The target was an ester cyclase from Actinomycetota.

Target sequence: MSVERNKDTFRRYVEEVWKEEKLDIVDEVFAAKYLSHQSDGSVLERGPEDVKKFVEEYRSAFSDIEDIVEDMIGEDDKVVTRWTLRATHTGDFRGIPATGNRVHVTGIGIFRFSDGGKVVESWDSLDQLGMMRQLGAIPEPEGAGA

Starting binder sequence: SLEEKIKRTKELIAEVQKLIDKYKKVLAEKEAQGVGDVVNADAIAFLKNLIKQIKIYKQQLQQQLQQLQQQQQ

Modelled complex:
Amino acid sequence: MSVERNKDTFRRYVEEVWKEEKLDIVDEVFAAKYLSHQSDGSVLERGPEDVKKFVEEYRSAFSDIEDIVEDMIGEDDKVVTRWTLRATHTGDFRGIPATGNRVHVTGIGIFRFSDGGKVVESWDSLDQLGMMRQLGAIPEPEGAGA
Amino acid sequence: SLEEKIKRTKELIAEVQKLIDKYKKVLAEKEAQGVGDVVNADAIAFLKNLIKQIKIYKQQLQQQLQQLQQQQQ
Repeated sequence: MSVERNKDTFRRYVEEVWKEEKLDIVDEVFAAKYLSHQSDGSVLERGPEDVKKFVEEYRSAFSDIEDIVEDMIGEDDKVVTRWTLRATHTGDFRGIPATGNRVHVTGIGIFRFSDGGKVVESWDSLDQLGMMRQLGAIPEPEGAGA
Repeated sequence: SLEEKIKRTKELIAEVQKLIDKYKKVLAEKEAQGVGDVVNADAIAFLKNLIKQIKIYKQQLQQQLQQLQQQQQ
């Protein structure tokens, strides 16, 4: 199916799930089983319920989430996004108590779509160290002036 | 003074160690919940990396302390 349909499907995910909190849309975007590639090189099989838990985890830990798609590039069966997340850390996140800190985190995601127009594979990379520092989870290095 | 710098560096090392211990406890709790939950797997990977980064900072403080103690002789 066309690159433009896959890009539209991903825009719908960003808009309806993340901005409008319509979690049921996850079932229309993600295949029943998809492969999620982790930063450590492992591959996890996920489904829509796992995506919904991921969204809920972030919404419980952060308020005023802004997911800004800076670039969206499509070719063949893949969509690539360059994105910026802005949010306020207002709840517990993976053992880090709420700080009230504003976070600004960037990343890239690659999403492969089936012929049926659903995500069947994903690769994600984000500035995890920068996120940890902005959450106050790691002390700042000495000499980090200005 | 040199003595004040040594004291503060020791205090920082102790504070950083408490932080490492805190996150190790959270990590152990997540690991005990099992690996069938992919959101839990994400949290485990995050905590492992976080602990690694805090340990690197602790090593830097330990090196700083060693240098300060050599100056005290």

All structures and binding outcomes described here were computed, and none was measured in an experiment.

## Design 1: L50A

L50A lowered predicted affinity relative to the starting binder, which remained the incumbent. On the binder's second helix, L50 had lain against target M132, A137 and I138, whereas alanine reached only M132. Binder Y23 gained a hydrogen bond to the backbone of target A137, but this apparently could not make up for the lost hydrophobic packing.

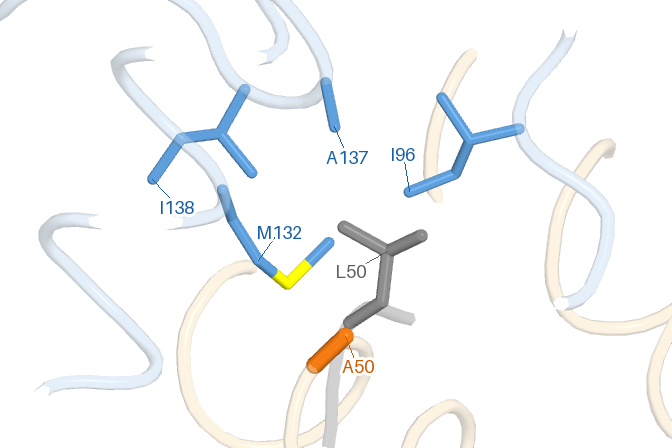
L50A beside target M132, A137 and I138, with the old side chain in gray, the new one in orange and target residues in blue. These views use one predicted model apiece and draw its polar contacts as dashes; the text counts only contacts that most of the models share.

## Design 2: V38S

V38S ranked higher and became the incumbent. Near the start of the second helix, valine had rested against the charged target residues R46 and D50. Serine gave up the R46 contact but hydrogen-bonded to D50, suggesting that a small hydroxyl suited this polar surface better than a hydrocarbon.

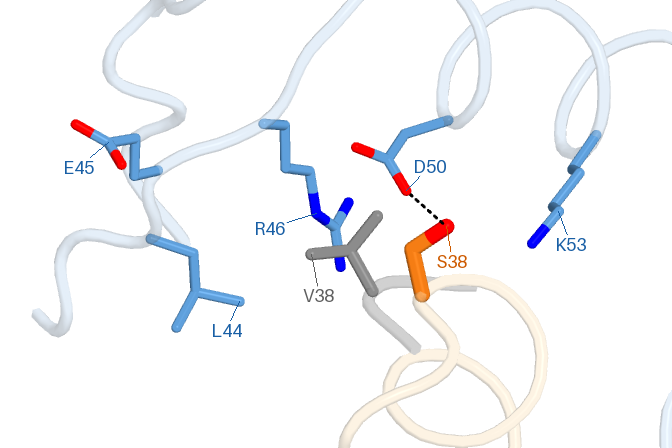
V38S near target R46, D50 and K53.

## Design 3: Q53Y

Q53Y raised predicted affinity and was carried forward alongside S38. In the incumbent, this second-helix glutamine had contacted only target L129. Tyrosine extended to target M132 and I138 as well, although binder N49 lost touch with M132. The aromatic ring probably covered this hydrophobic patch more effectively than the amide.

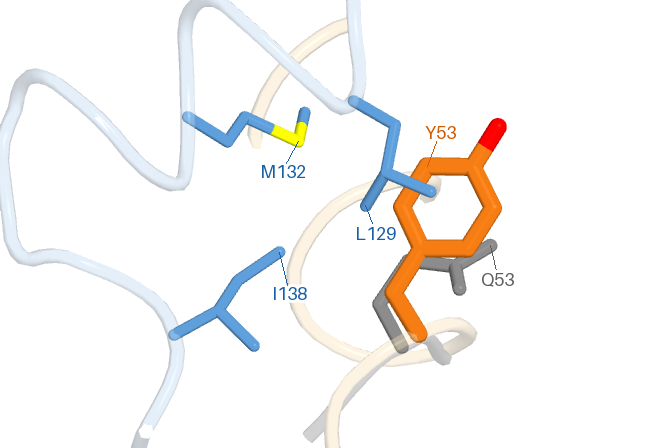
Q53Y with target L129, M132 and I138.

## Design 4: L12Y

L12Y left the ranking essentially unchanged and was not kept. Neither leucine nor tyrosine at this first-helix position made lasting contact with the target, so the larger ring had no evident partner.

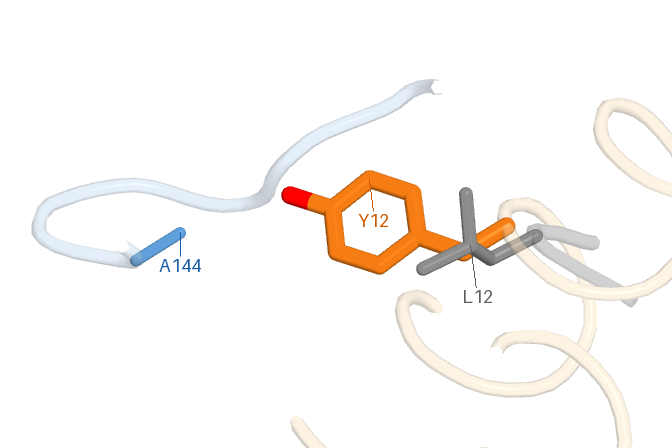
L12Y and target A144.

## Design 5: L12I+V39D

L12I+V39D ranked below the incumbent. Binder position 12 stayed clear of the target. On the second helix, V39 had lain against target K53 and E57. Aspartate formed a salt bridge with K53 but lost E57 and sat near the like-charged target D50, while binder D37 lost its own bridge to K53. Trading one salt bridge for another at the price of repulsion may explain the decline, though neither mutation was tested alone.

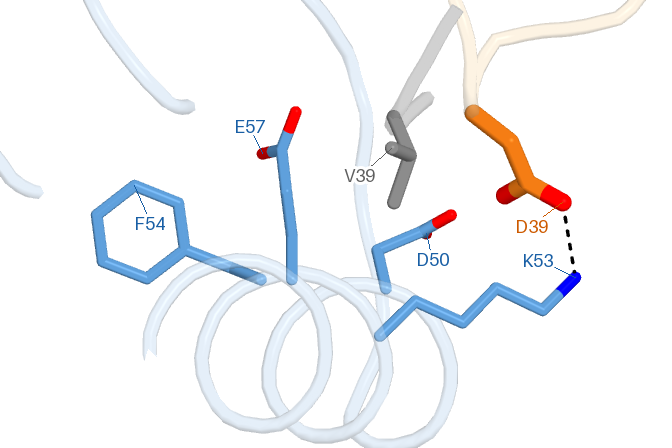
V39D among target D50, K53, F54 and E57.

## Design 6: S38V

The reversion S38V lowered predicted affinity, and serine was retained. Valine regained contact with target R46 but could not hydrogen-bond to target D50. This mirrored design 2 and supported the value of the hydroxyl, now with binder Y53 present.

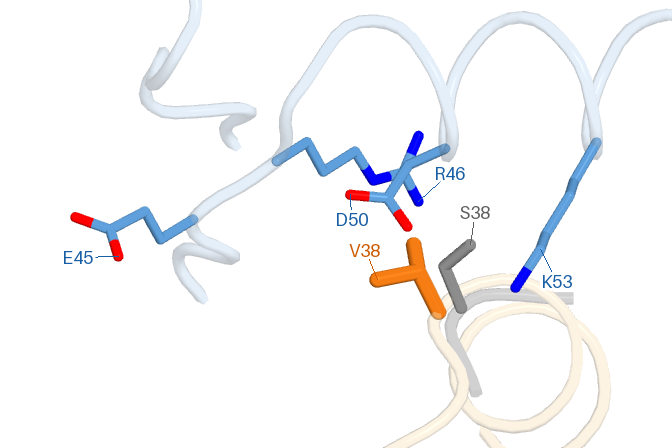
S38V next to target R46 and D50.

## Design 7: I54W

With I54W, predicted affinity was far lower, and the incumbent stood. The second-helix isoleucine had only grazed the target loop residues A137, I138 and P139. Tryptophan pressed against them and hydrogen-bonded to the A137 backbone. Contacts shifted elsewhere, however: some formed, while binder L19, S38 and V39 lost packing against target P139, D50 and E57, respectively. The bulky indole may have unsettled the wider interface despite its local gains.

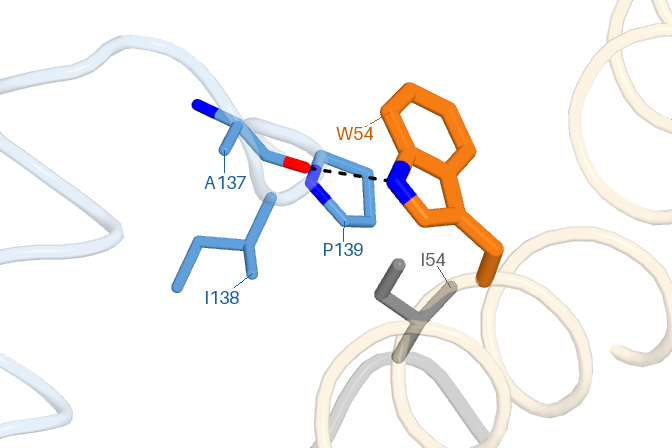
I54W at target A137, I138 and P139.

## Design 8: F46I

F46I ranked far lower and was discarded. On the second helix, F46 had nestled among target F93, R94, I96 and M132. With isoleucine, the binder could not be placed reliably on the target, so its contacts could not be interpreted. A shorter, branched side chain presumably could not substitute for the broad ring.

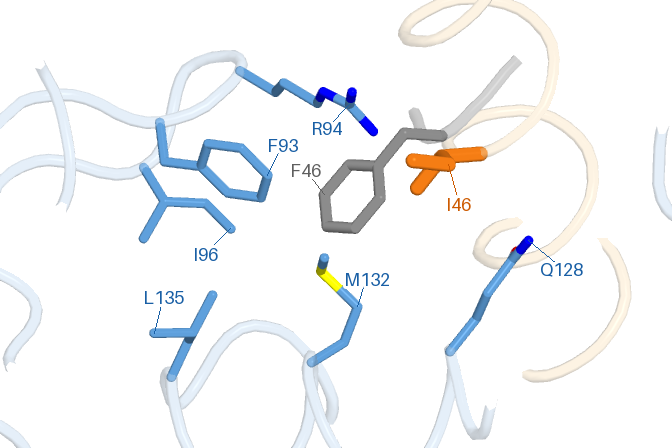
F46I with target F93, R94, I96 and M132.

## Design 9: F46M+Y57L

Predicted affinity fell sharply with F46M+Y57L, and neither mutation was kept. Methionine preserved contact with target F93, R94 and I96 but lost M132. Farther along the second helix, leucine kept the contact Y57 had made with target P139 but lost P141. Design 8 made the missing phenylalanine the likelier cause, although the two effects were not separated.

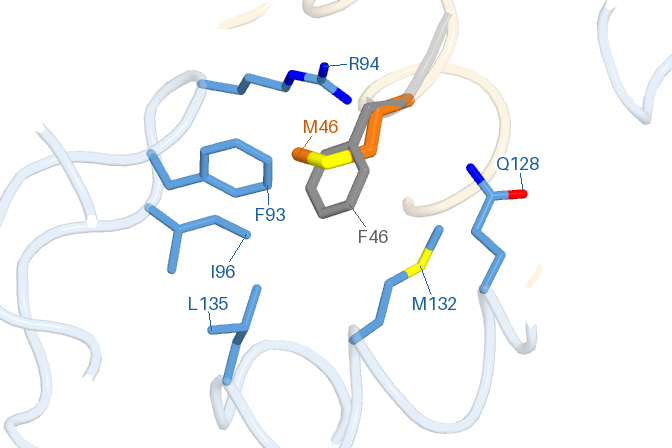
F46M with target F93, R94, I96 and M132.

## Design 10: L47Y

L47Y ranked about level with the incumbent and did not replace it. The second-helix leucine had only brushed target R94, whereas tyrosine lay against it and hydrogen-bonded to its backbone. Other contacts formed, including binder F46 with target L135, while binder V39 lost target E57. The added interactions brought no clear predicted benefit.

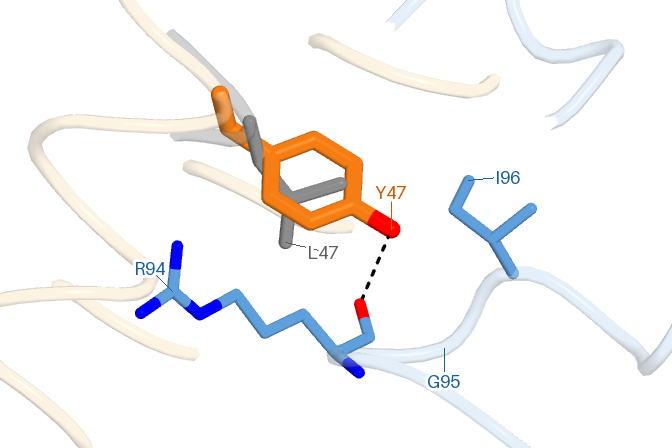
L47Y beside target R94, G95 and I96.

## Design 11: L19A+I54L

L19A+I54L gave higher predicted affinity and became the incumbent, retaining S38 and Y53. On the first helix, alanine still touched target P139, as L19 had, and L54 settled against target I138, which isoleucine had only skimmed. Binder L12 gained contact with target P139 and P141, and binder E15 with P139. Meanwhile, binder Y57 lost its packing against those prolines, and binder Y53 lost target I138. The pair may have let the target's C-terminal loop lie closer to the first helix, but neither mutation could be credited alone.

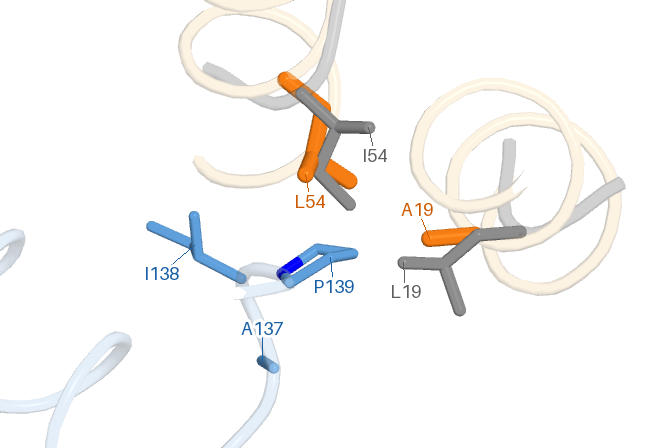
L19A+I54L around target A137, I138 and P139.

## Design 12: F46G

F46G ranked far below the new incumbent and was dropped. Phenylalanine had contacted target F93, R94, I96, Q128 and M132, while glycine kept only a faint contact with Q128. Binder Y23 and K30 also lost target I96 and R94, respectively, although binder Y53 gained a hydrogen bond to target R133. Removing the ring probably emptied the core of the interface, and glycine may also have weakened the helix.

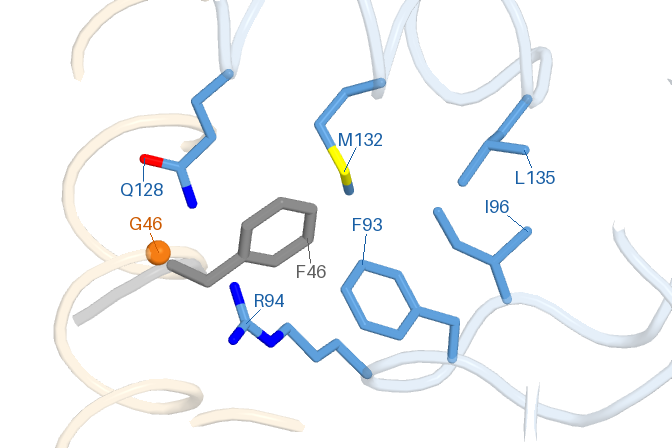
F46G amid target F93, R94, I96, Q128 and M132.

## Design 13: R8L

R8L made little difference to predicted affinity and was not adopted. The first-helix arginine had formed a salt bridge with target E142, whereas leucine had no persistent partner. That bridge, near the target's C-terminus, appeared dispensable, perhaps because water competes well for exposed charges.

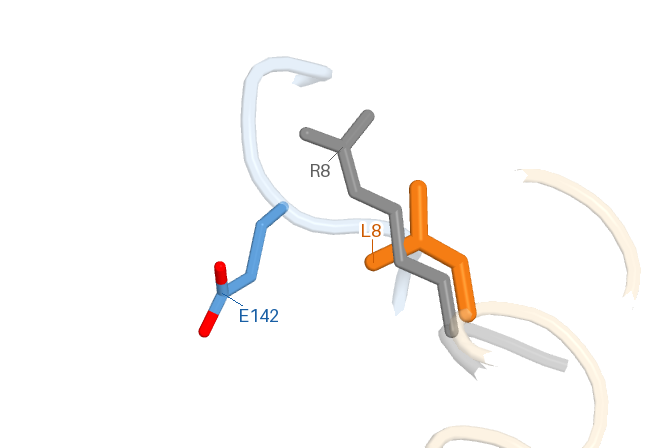
R8L and target E142.

## Design 14: L12I+N49P

L12I+N49P ranked lower, leaving the incumbent in place. Binder L12 had by now come to span target P139, E140 and P141, but isoleucine touched only P141. On the second helix, proline abolished the hydrogen bond from N49 to target Q128, and binder F46 and Y53 lost target Q128 and M132, respectively. Proline may have distorted the helix, though reduced packing at position 12 could also have contributed.

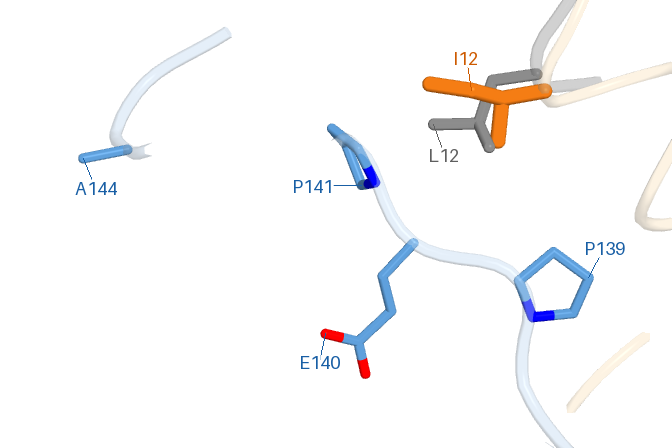
L12I alongside target P139, E140 and P141.

## Design 15: L47I

The ranking hardly moved with L47I, which was not kept. Like leucine, isoleucine made only marginal contact with target R94. Together with design 10, this suggested a tolerant position at the rim of the interface.

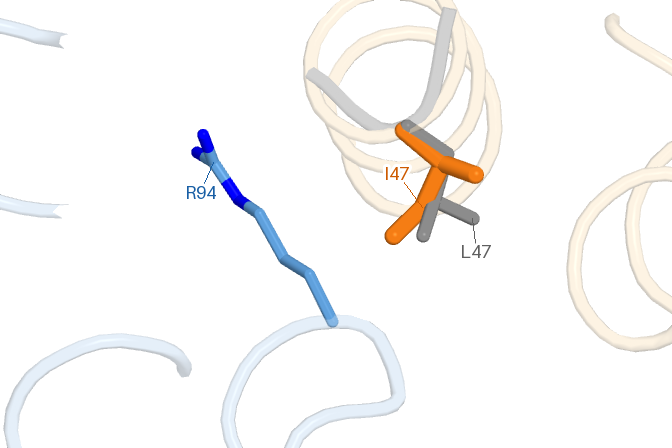
L47I near target R94.

## Design 16: A19N

Predicted affinity was about the same with A19N, so alanine stayed. Asparagine maintained the contact with target P139 and added a hydrogen bond to the backbone of target A137. The cost of stripping water from the amide may have offset that bond.

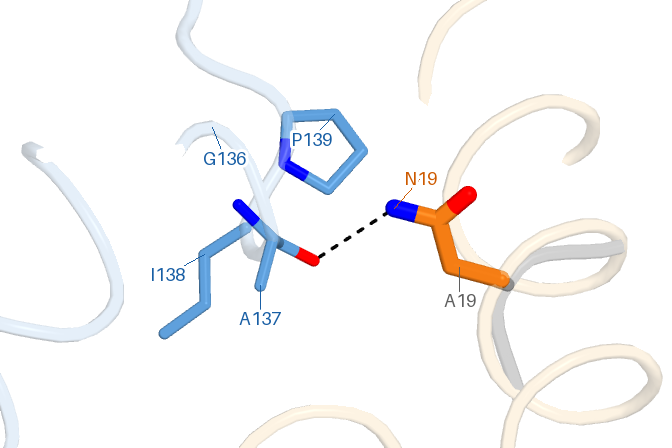
A19N by target A137, I138 and P139.

## Design 17: Y57S

Y57S ranked on a par with the incumbent and was not carried forward. Tyrosine had leaned on target I138 and hydrogen-bonded to the backbone of target P139, while serine made no stable contact. These interactions apparently contributed little, consistent with F46M having driven the drop in design 9.

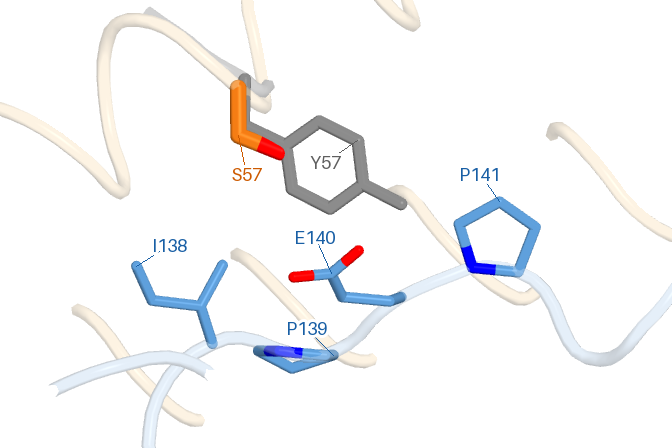
Y57S with target I138, P139 and P141.

## Design 18: L12M+D37A

L12M+D37A had lower predicted affinity, and the incumbent held. Methionine preserved leucine's contacts with target P139, E140 and P141. In the loop between the binder's helices, alanine removed the salt bridge from D37 to target K53. That loss, also seen in design 5, was the more plausible cause, but D37A was not tested alone.

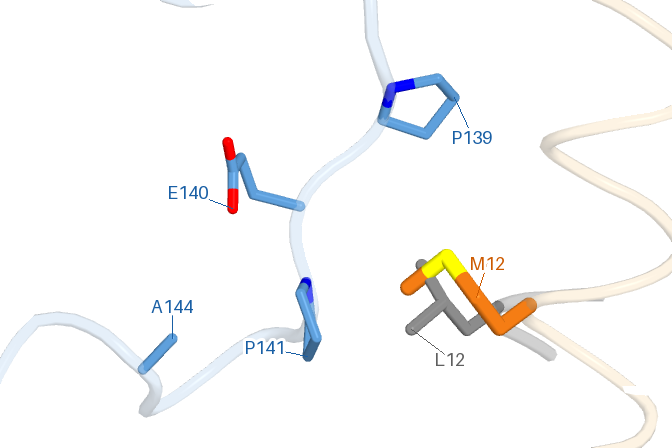
L12M alongside target P139, E140 and P141.

## Final design and target preferences

The best binder was design 11, which carried L19A+V38S+Q53Y+I54L. It ranked far above the starting binder and had a confidently predicted interface.

Final binder sequence: SLEEKIKRTKELIAEVQKAIDKYKKVLAEKEAQGVGDSVNADAIAFLKNLIKYLKIYKQQLQQQLQQLQQQQQ

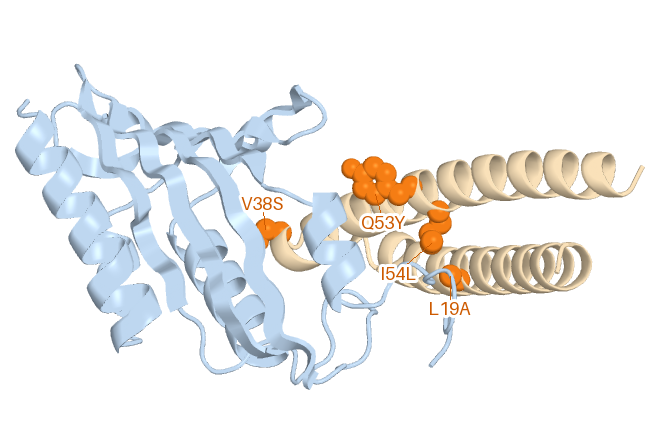
The final complex, with the target in pale blue, the binder in pale orange and side chains that differ from the start as orange spheres.

The predictions favored a hydrophobic core on the binder's second helix. Phenylalanine at position 46, set among target F93, R94, I96 and M132, appeared most important, since every design replacing it ranked far lower. Leucine was preferred to alanine at position 50, against target M132 and A137, and tyrosine to glutamine at 53, over target L129 and M132. Along the target's I138–P141 loop, the favored combination was a small alanine at binder position 19 with leucine at 54.

At the polar end of the interface, the predictions favored serine at binder position 38, hydrogen-bonded to target D50. Less directly, they supported keeping the salt bridge from binder D37 to target K53 and the hydrogen bond from binder N49 to target Q128. Binder positions 8, 47 and 57 tolerated the single mutations tried.

The predictions argued against shrinking binder F46 or L50, restoring valine at 38, or placing tryptophan at 54. Paired mutations also cautioned against aspartate at binder position 39, near target D50, and proline within the second helix.